Student: The target is ferrous iron transport protein A from Enterococcaceae, with this sequence: MLTLESAKVNQTYIVEELHAEGDLKRHLTDLGMKKKAKVALIVLNRDSGIVSFSHSRVALDRSILRLISISEIEEDTENWQVLNDLKVGEMGRVIAIHGTGAIKRRLMDMGITRGTEIYIRKTAPLGDPIEINLRGYELTLRKSEAELVLVTPLNEEKEHEK

The starting design is a 73-residue minibinder: SNYNRPPKGPIAFAVYQYFMQAIRLGKDPKLAIKVYKEALKADEEAEKKGLSDEEIVEIASKLNREMREILNQ

How does it sit on the target?

Tutor: Every structure and binding outcome here is a prediction from a modelled interface, not a measurement. The binder mainly uses two helices. On helix 1, Phe13 lies against the target's His27, Leu28, Leu31, Val58 and Leu60, a largely hydrophobic patch. Binder Pro10 touches target Val58 and makes a backbone hydrogen bond with Ala59, on which binder Ala14 rests. The binder's Pro6 and Tyr16 meet target His27, while its Gln17 meets target Leu24.

On helix 3, Val57 nestles among the target's Val43, Asn45, Ser48, Gly49 and Ile50. Binder Glu58 and Ser61 hydrogen-bond to target Asn45, and Ser61 also to Ser48. Binder Arg24, Asp53 and Arg68 form salt bridges with target Asp23, Arg57 and Asp61 respectively, and binder Tyr18 hydrogen-bonds to that same Asp61.

Student: Taking that as the parent, meaning the best design so far, what do Q17Y and V57A do together?

Tutor: Predicted affinity is lower, so the parent stays. Tyrosine adds bulk beside target Leu24, and alanine trims the side chain lying against target Val43 and Ile50. No reliable bound arrangement emerges, so the new contacts are unknown, and neither substitution can be singled out.

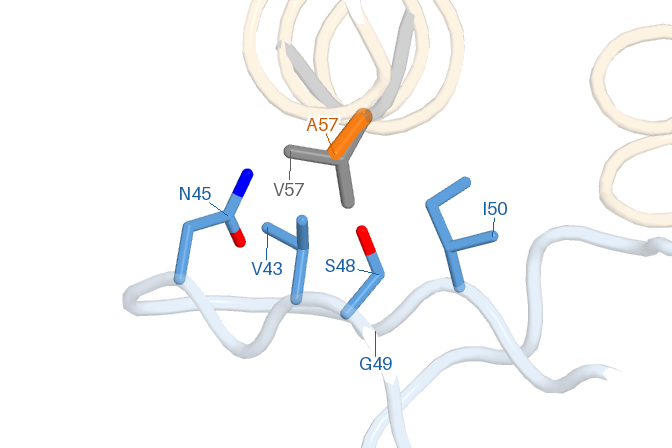
V57A, with the old side chain in gray, the new one in orange, and target Val43, Asn45, Ser48, Gly49 and Ile50 in blue. Each close-up shows one of several predicted models, with close polar atoms joined by dashes; the text goes by what most predictions agree on, which may be fewer bonds.

Student: What about G9K, in the loop before helix 1?

Tutor: It is predicted to be neutral and is not kept. The glycine only grazes target Arg57, and the lysine merely brushes Arg57 and Val58. Binder Lys8 gains contact with target Leu31, to no evident benefit.

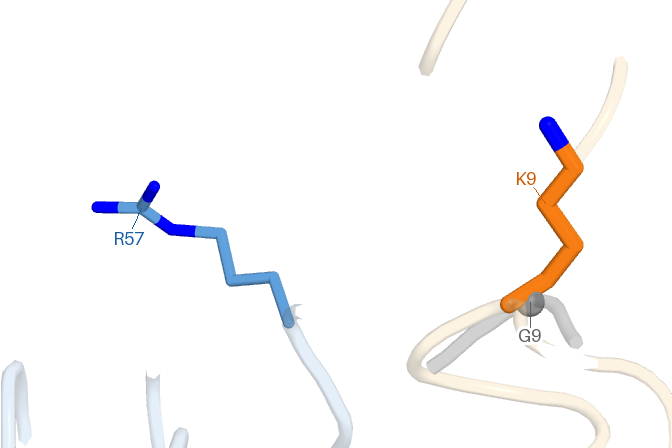
G9K beside target Arg57.

Student: And N64M, on helix 3?

Tutor: The modelled interaction gets stronger, and this design becomes the parent. Asparagine hardly reaches target Ser48 and Asp61, whereas methionine settles against Asp61. Its longer, flexible side chain probably fills space that was left open.

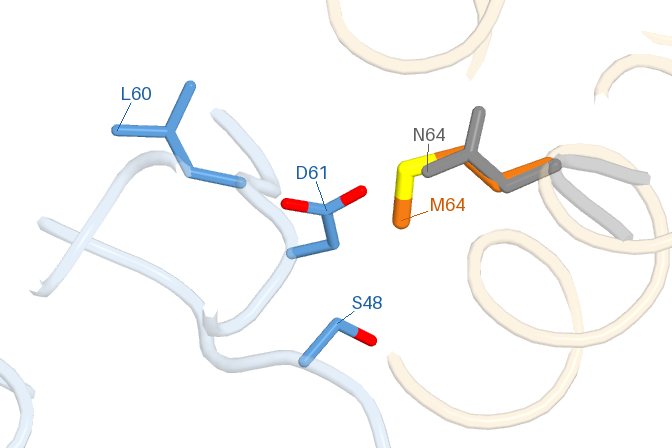
N64M with target Ser48, Leu60 and Asp61.

Student: How does K8E with E58D fare?

Tutor: Predicted affinity is about the same, and the parent is retained. Binder position 8 only skims target Arg57 and Val58 with either charge, and Asp58 preserves the hydrogen bond to target Asn45. Binder Tyr18 loses its packing against target Asp61.

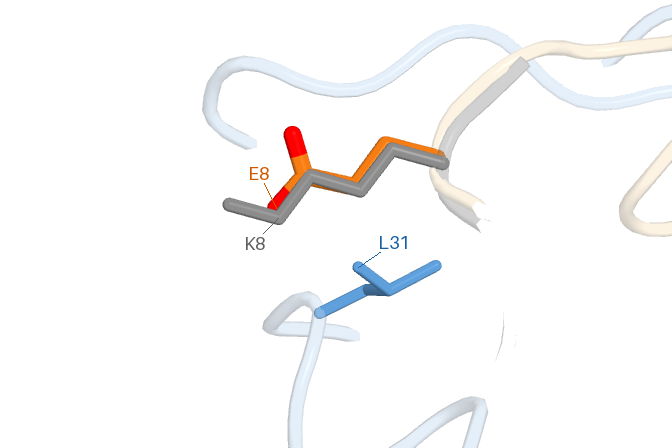
K8E near target Leu31.

Student: What happens with S61T and M64Q?

Tutor: The pair is predicted to weaken binding greatly. Thr61 keeps serine's hydrogen bond to target Asn45 and touches Asp47, but loses the bond to Ser48. Gln64 bonds to target Ser48 instead of resting on Asp61, and binder Tyr18 also stops packing there. Either threonine's extra methyl or the loss of methionine could be responsible.

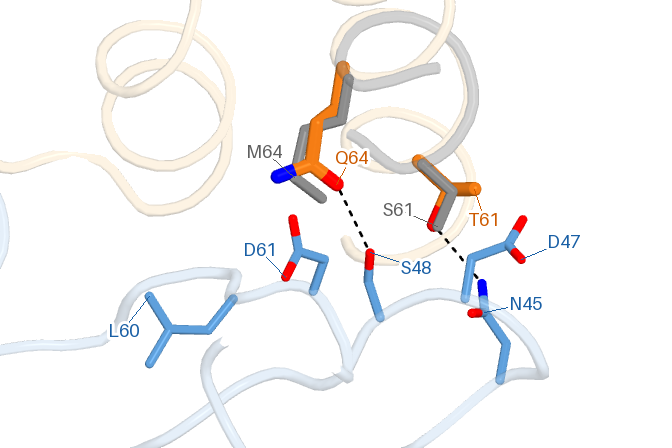
S61T and M64Q with target Asn45, Asp47, Ser48, Leu60 and Asp61.

Student: And Y16S together with S61K?

Tutor: Predicted affinity is far lower, and the binder has no dependable placement. The substitutions remove an aromatic ring from target His27 and put a long, charged side chain where serine bonds to target Asn45 and Ser48. Both are plausible costs, but their shares are unknown.

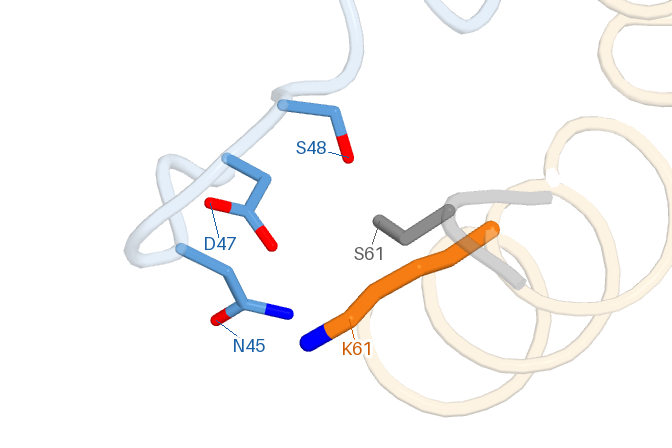
S61K beside target Asn45, Asp47 and Ser48.

Student: What does Q17F with V57A give?

Tutor: The modelled interaction gets much weaker, again without a trustworthy bound structure. As with Q17Y and V57A, a large ring replaces the glutamine by target Leu24 while binder position 57 shrinks, so the two effects remain entangled.

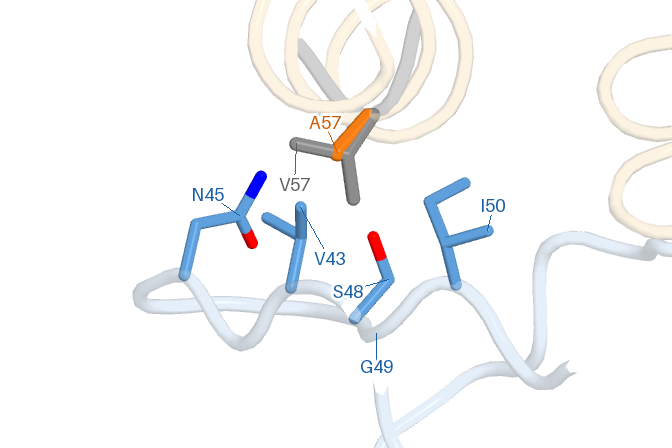
V57A among target Val43, Asn45, Ser48, Gly49 and Ile50.

Student: What about Q17Y alone?

Tutor: It is predicted to diminish binding. Tyrosine keeps glutamine's contact with target Leu24 and also reaches Ile64, so the contacts do not explain the decline. Touching more of the target need not mean fitting it better.

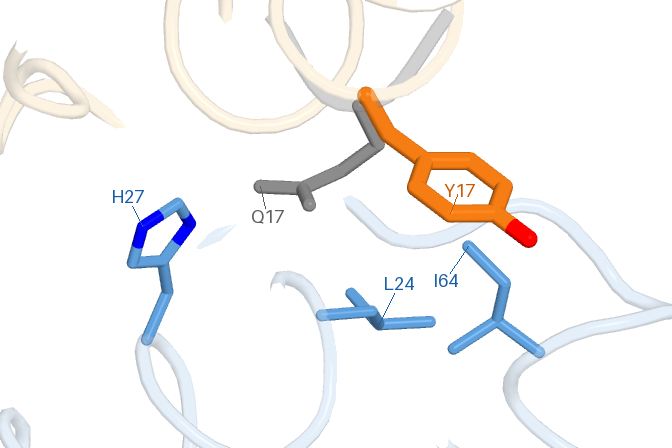
Q17Y with target Leu24, His27 and Ile64.

Student: And A14G, on helix 1?

Tutor: This is predicted to boost binding greatly, and it joins N64M in the parent. Alanine presses on target Ala59, while glycine scarcely meets it. Elsewhere, binder Gln17 gains a hydrogen bond to target His27 and binder Met64 reaches target Ala59, although binder Tyr18 no longer packs against target Asp61. Glycine usually costs helix stability, but removing the methyl may let the surrounding surfaces fit more closely.

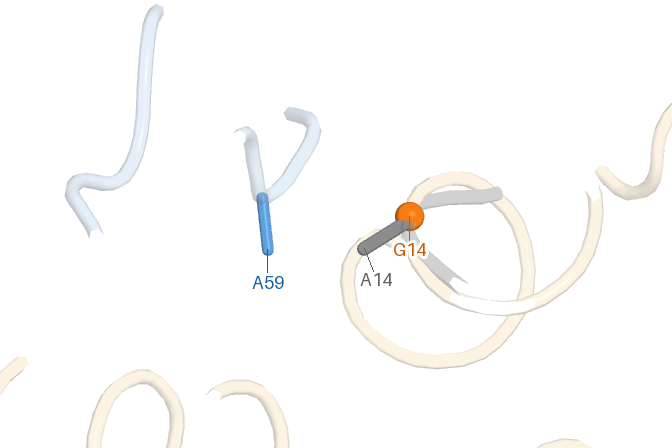
A14G opposite target Ala59.

Student: How does Q17H do in that parent?

Tutor: Predicted affinity is essentially unchanged, so glutamine stays. Histidine holds the contact with target Leu24 but drops the hydrogen bond to His27, which suggests that this bond is not essential.

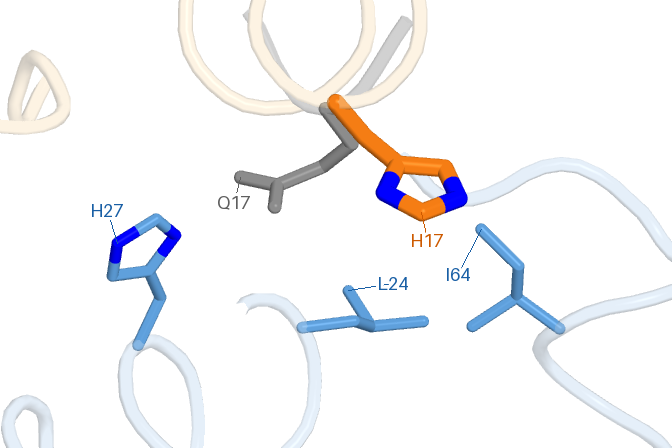
Q17H with target Leu24, His27 and Ile64.

Student: What about I56Q and V57M, on helix 3?

Tutor: Together they are predicted to be deleterious. Gln56 trades isoleucine's hydrophobic contact with target Ile50 for a hydrogen bond to target Arg57, while Met57 meets the same residues as valine. Binder Pro10 and Tyr18 gain packing against target Arg57 and Asp61 respectively, but binder Glu58 loses its bond to target Asn45. The cost cannot be assigned to one substitution.

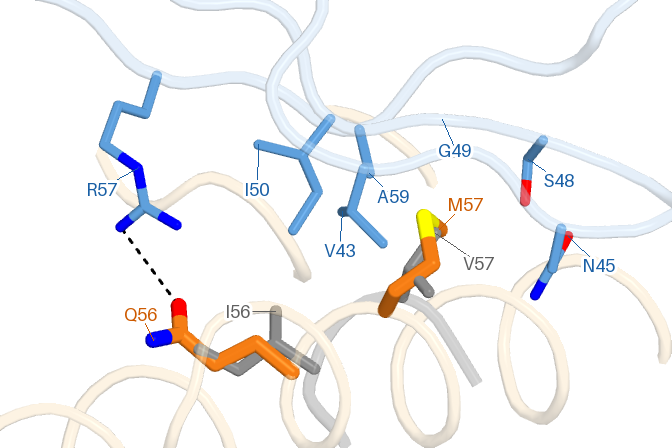
V57M and I56Q with target residues including Val43, Asn45, Ile50 and Arg57.

Student: And Q17Y combined with M64N?

Tutor: The modelled interaction gets far weaker. Tyr17 adds contact with target Ile64 but lacks the hydrogen bond to His27. Asn64 touches and hydrogen-bonds to target Asp61, yet gives up Ala59. Added packing by binder Tyr18 and Asp53 does not make up the difference. Tyr17 and Asn64 are each disfavored in the earlier single comparisons, so both probably contribute.

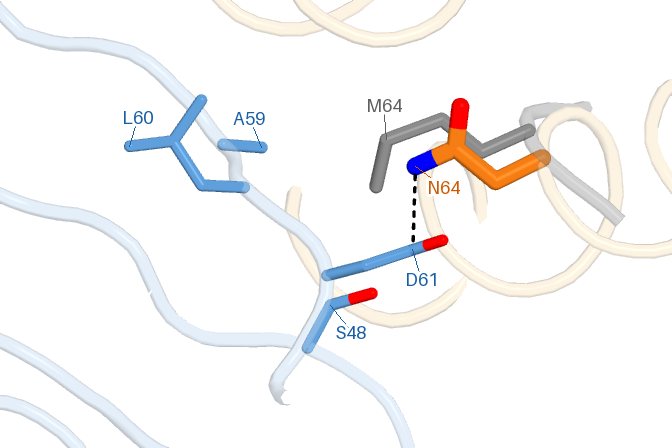
M64N with target Ser48, Ala59, Leu60 and Asp61.

Student: What do R5K and V57L do?

Tutor: They are predicted to strengthen binding, and both pass into the parent. Leu57 keeps all of valine's contacts and extends to target Leu44. Binder Tyr18 regains its packing against target Asp61, while binder Glu58 loses its bond to target Asn45. Neither residue at loop position 5 has a lasting target contact, so leucine's fuller fit is the likelier cause, though the pair does not isolate it.

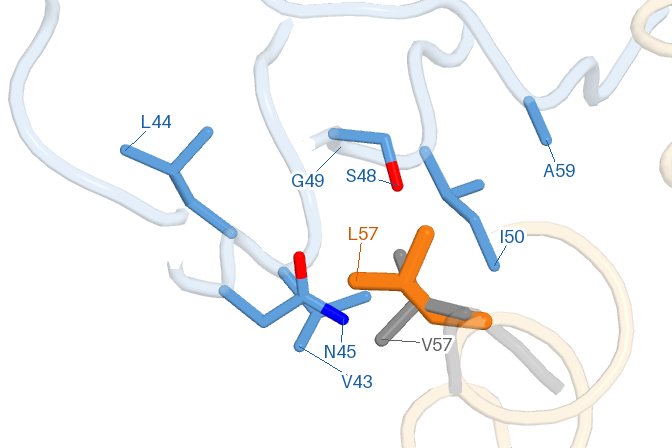
V57L among target residues including Val43, Leu44, Asn45 and Ile50.

Student: How about F13E, on helix 1?

Tutor: Predicted affinity is much lower. Glutamate hydrogen-bonds to target His27 and still touches Leu31 and Val58, but loses the ring's contacts with Leu28 and Leu60. Binder Pro6, Gln17 and Met64 also lose interactions. A charge is costly to bury among leucines, which probably outweighs the new hydrogen bonding.

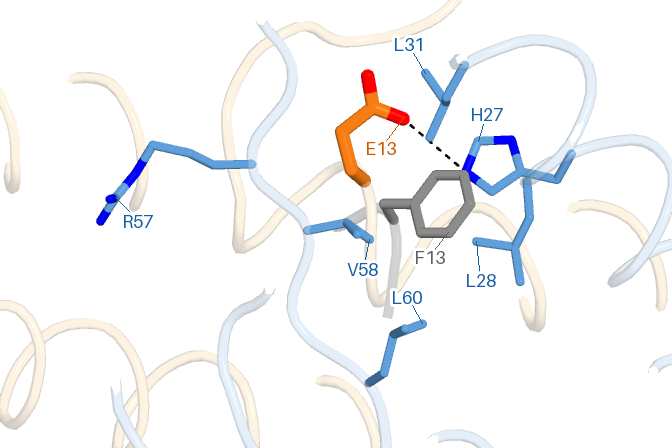
F13E with target His27, Leu28, Leu31, Arg57, Val58 and Leu60.

Student: And Q17H with D28N?

Tutor: This design is predicted to weaken binding. His17 again keeps target Leu24 and loses the bond to His27, while binder loop position 28 has no persistent contact before or after. Q17H alone is neutral in the earlier parent, so the cost may come from D28N or from the changed background. The contacts do not settle it.

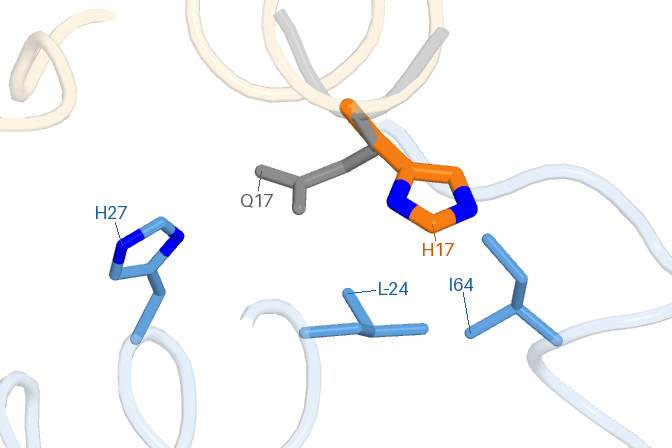
Q17H beside target Leu24, His27 and Ile64.

Student: What does L57E do?

Tutor: It is predicted to be strongly deleterious. Glutamate hydrogen-bonds to target Asn45 and Ser48 but no longer reaches Leu44. Binder Ser61 loses its own bonds to those same two partners, and binder Ile56 leaves target Ile50. The carboxylate seems to displace an existing polar network while bringing charge into a partly hydrophobic site.

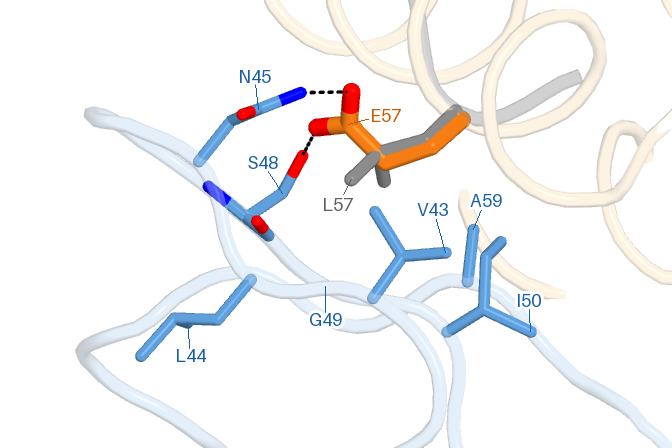
L57E among target residues including Leu44, Asn45, Ser48 and Ile50.

Student: What about E44R, on helix 2?

Tutor: The modelled interaction gets weaker. Neither side chain consistently touches the target, so the contacts offer no explanation. Reversing the charge might affect the binder's own fold or its longer-range electrostatics.

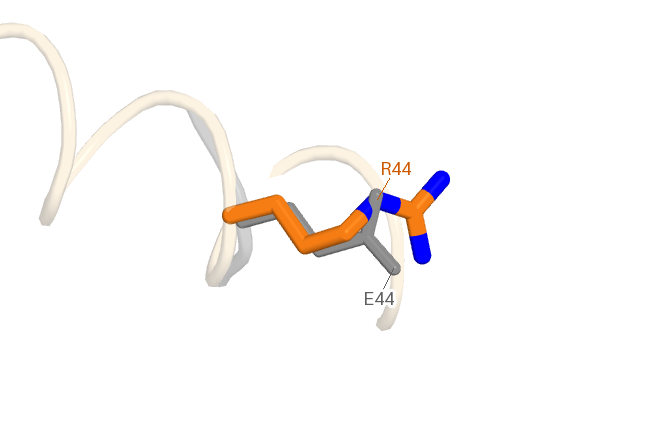
E44R, with no target residue close enough to be drawn.

Student: And S61N?

Tutor: It is predicted to diminish binding sharply. Asparagine keeps the hydrogen bond to target Ser48 but loses the one to Asn45. This single substitution suggests that the site suits serine's small hydroxyl side chain, consistent with the paired designs carrying threonine or lysine there.

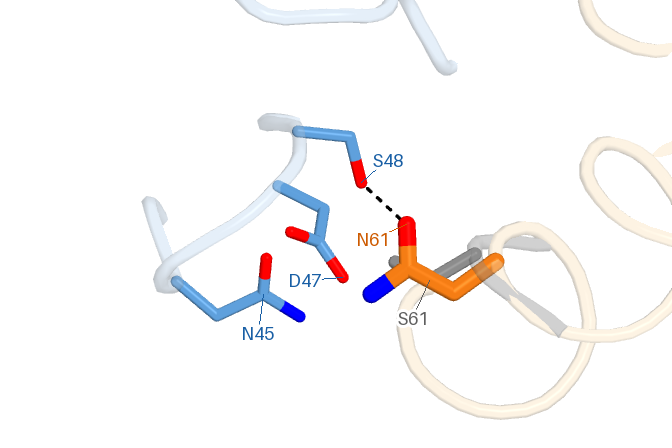
S61N beside target Asn45, Asp47 and Ser48.

Student: Which design comes out best overall?

Tutor: The one carrying R5K, A14G, V57L and N64M. Its predicted affinity is far higher than the starting design's, and its interface is modelled with confidence. Its sequence is: SNYNKPPKGPIAFGVYQYFMQAIRLGKDPKLAIKVYKEALKADEEAEKKGLSDEEILEIASKLMREMREILNQ

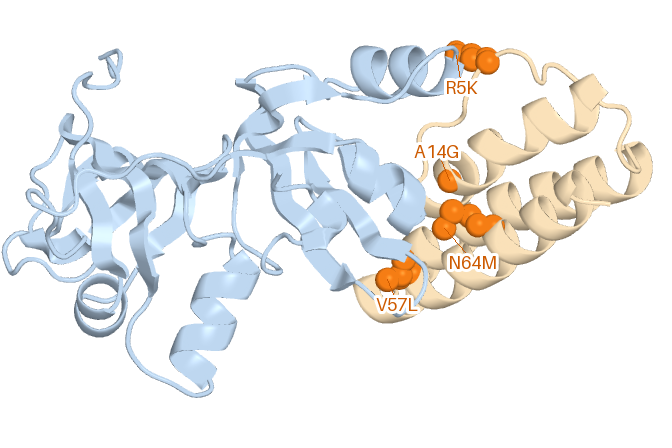
The whole final complex, with the target in pale blue, the binder in pale orange and the side chains that differ from the start as orange spheres.

Student: So what does this target want from a binder?

Tutor: The predictions favor two hydrophobic anchors: binder Phe13 on the patch around target Leu28, Leu31 and Leu60, and binder Leu57, flanked by Ile56, on the strands bearing target Val43 and Ile50. They also favor glycine at binder position 14, opposite target Ala59, methionine at 64 across target Ala59 and Asp61, and serine at 61 bridging target Asn45 and Ser48. Binder position 17 suits glutamine, with histidine tolerated as a lone substitution.

Around these, the final model holds the backbone bond from binder Pro10 to target Ala59, and salt bridges from binder Arg24, Asp53, Arg65 and Arg68 to target Asp23, Arg57, Asp47 and Asp61 respectively, though no substitution tests them. The predictions argue against glutamate at either anchor, larger side chains at 61 and tyrosine at 17, and against giving up hydrophobic packing just to gain a hydrogen bond.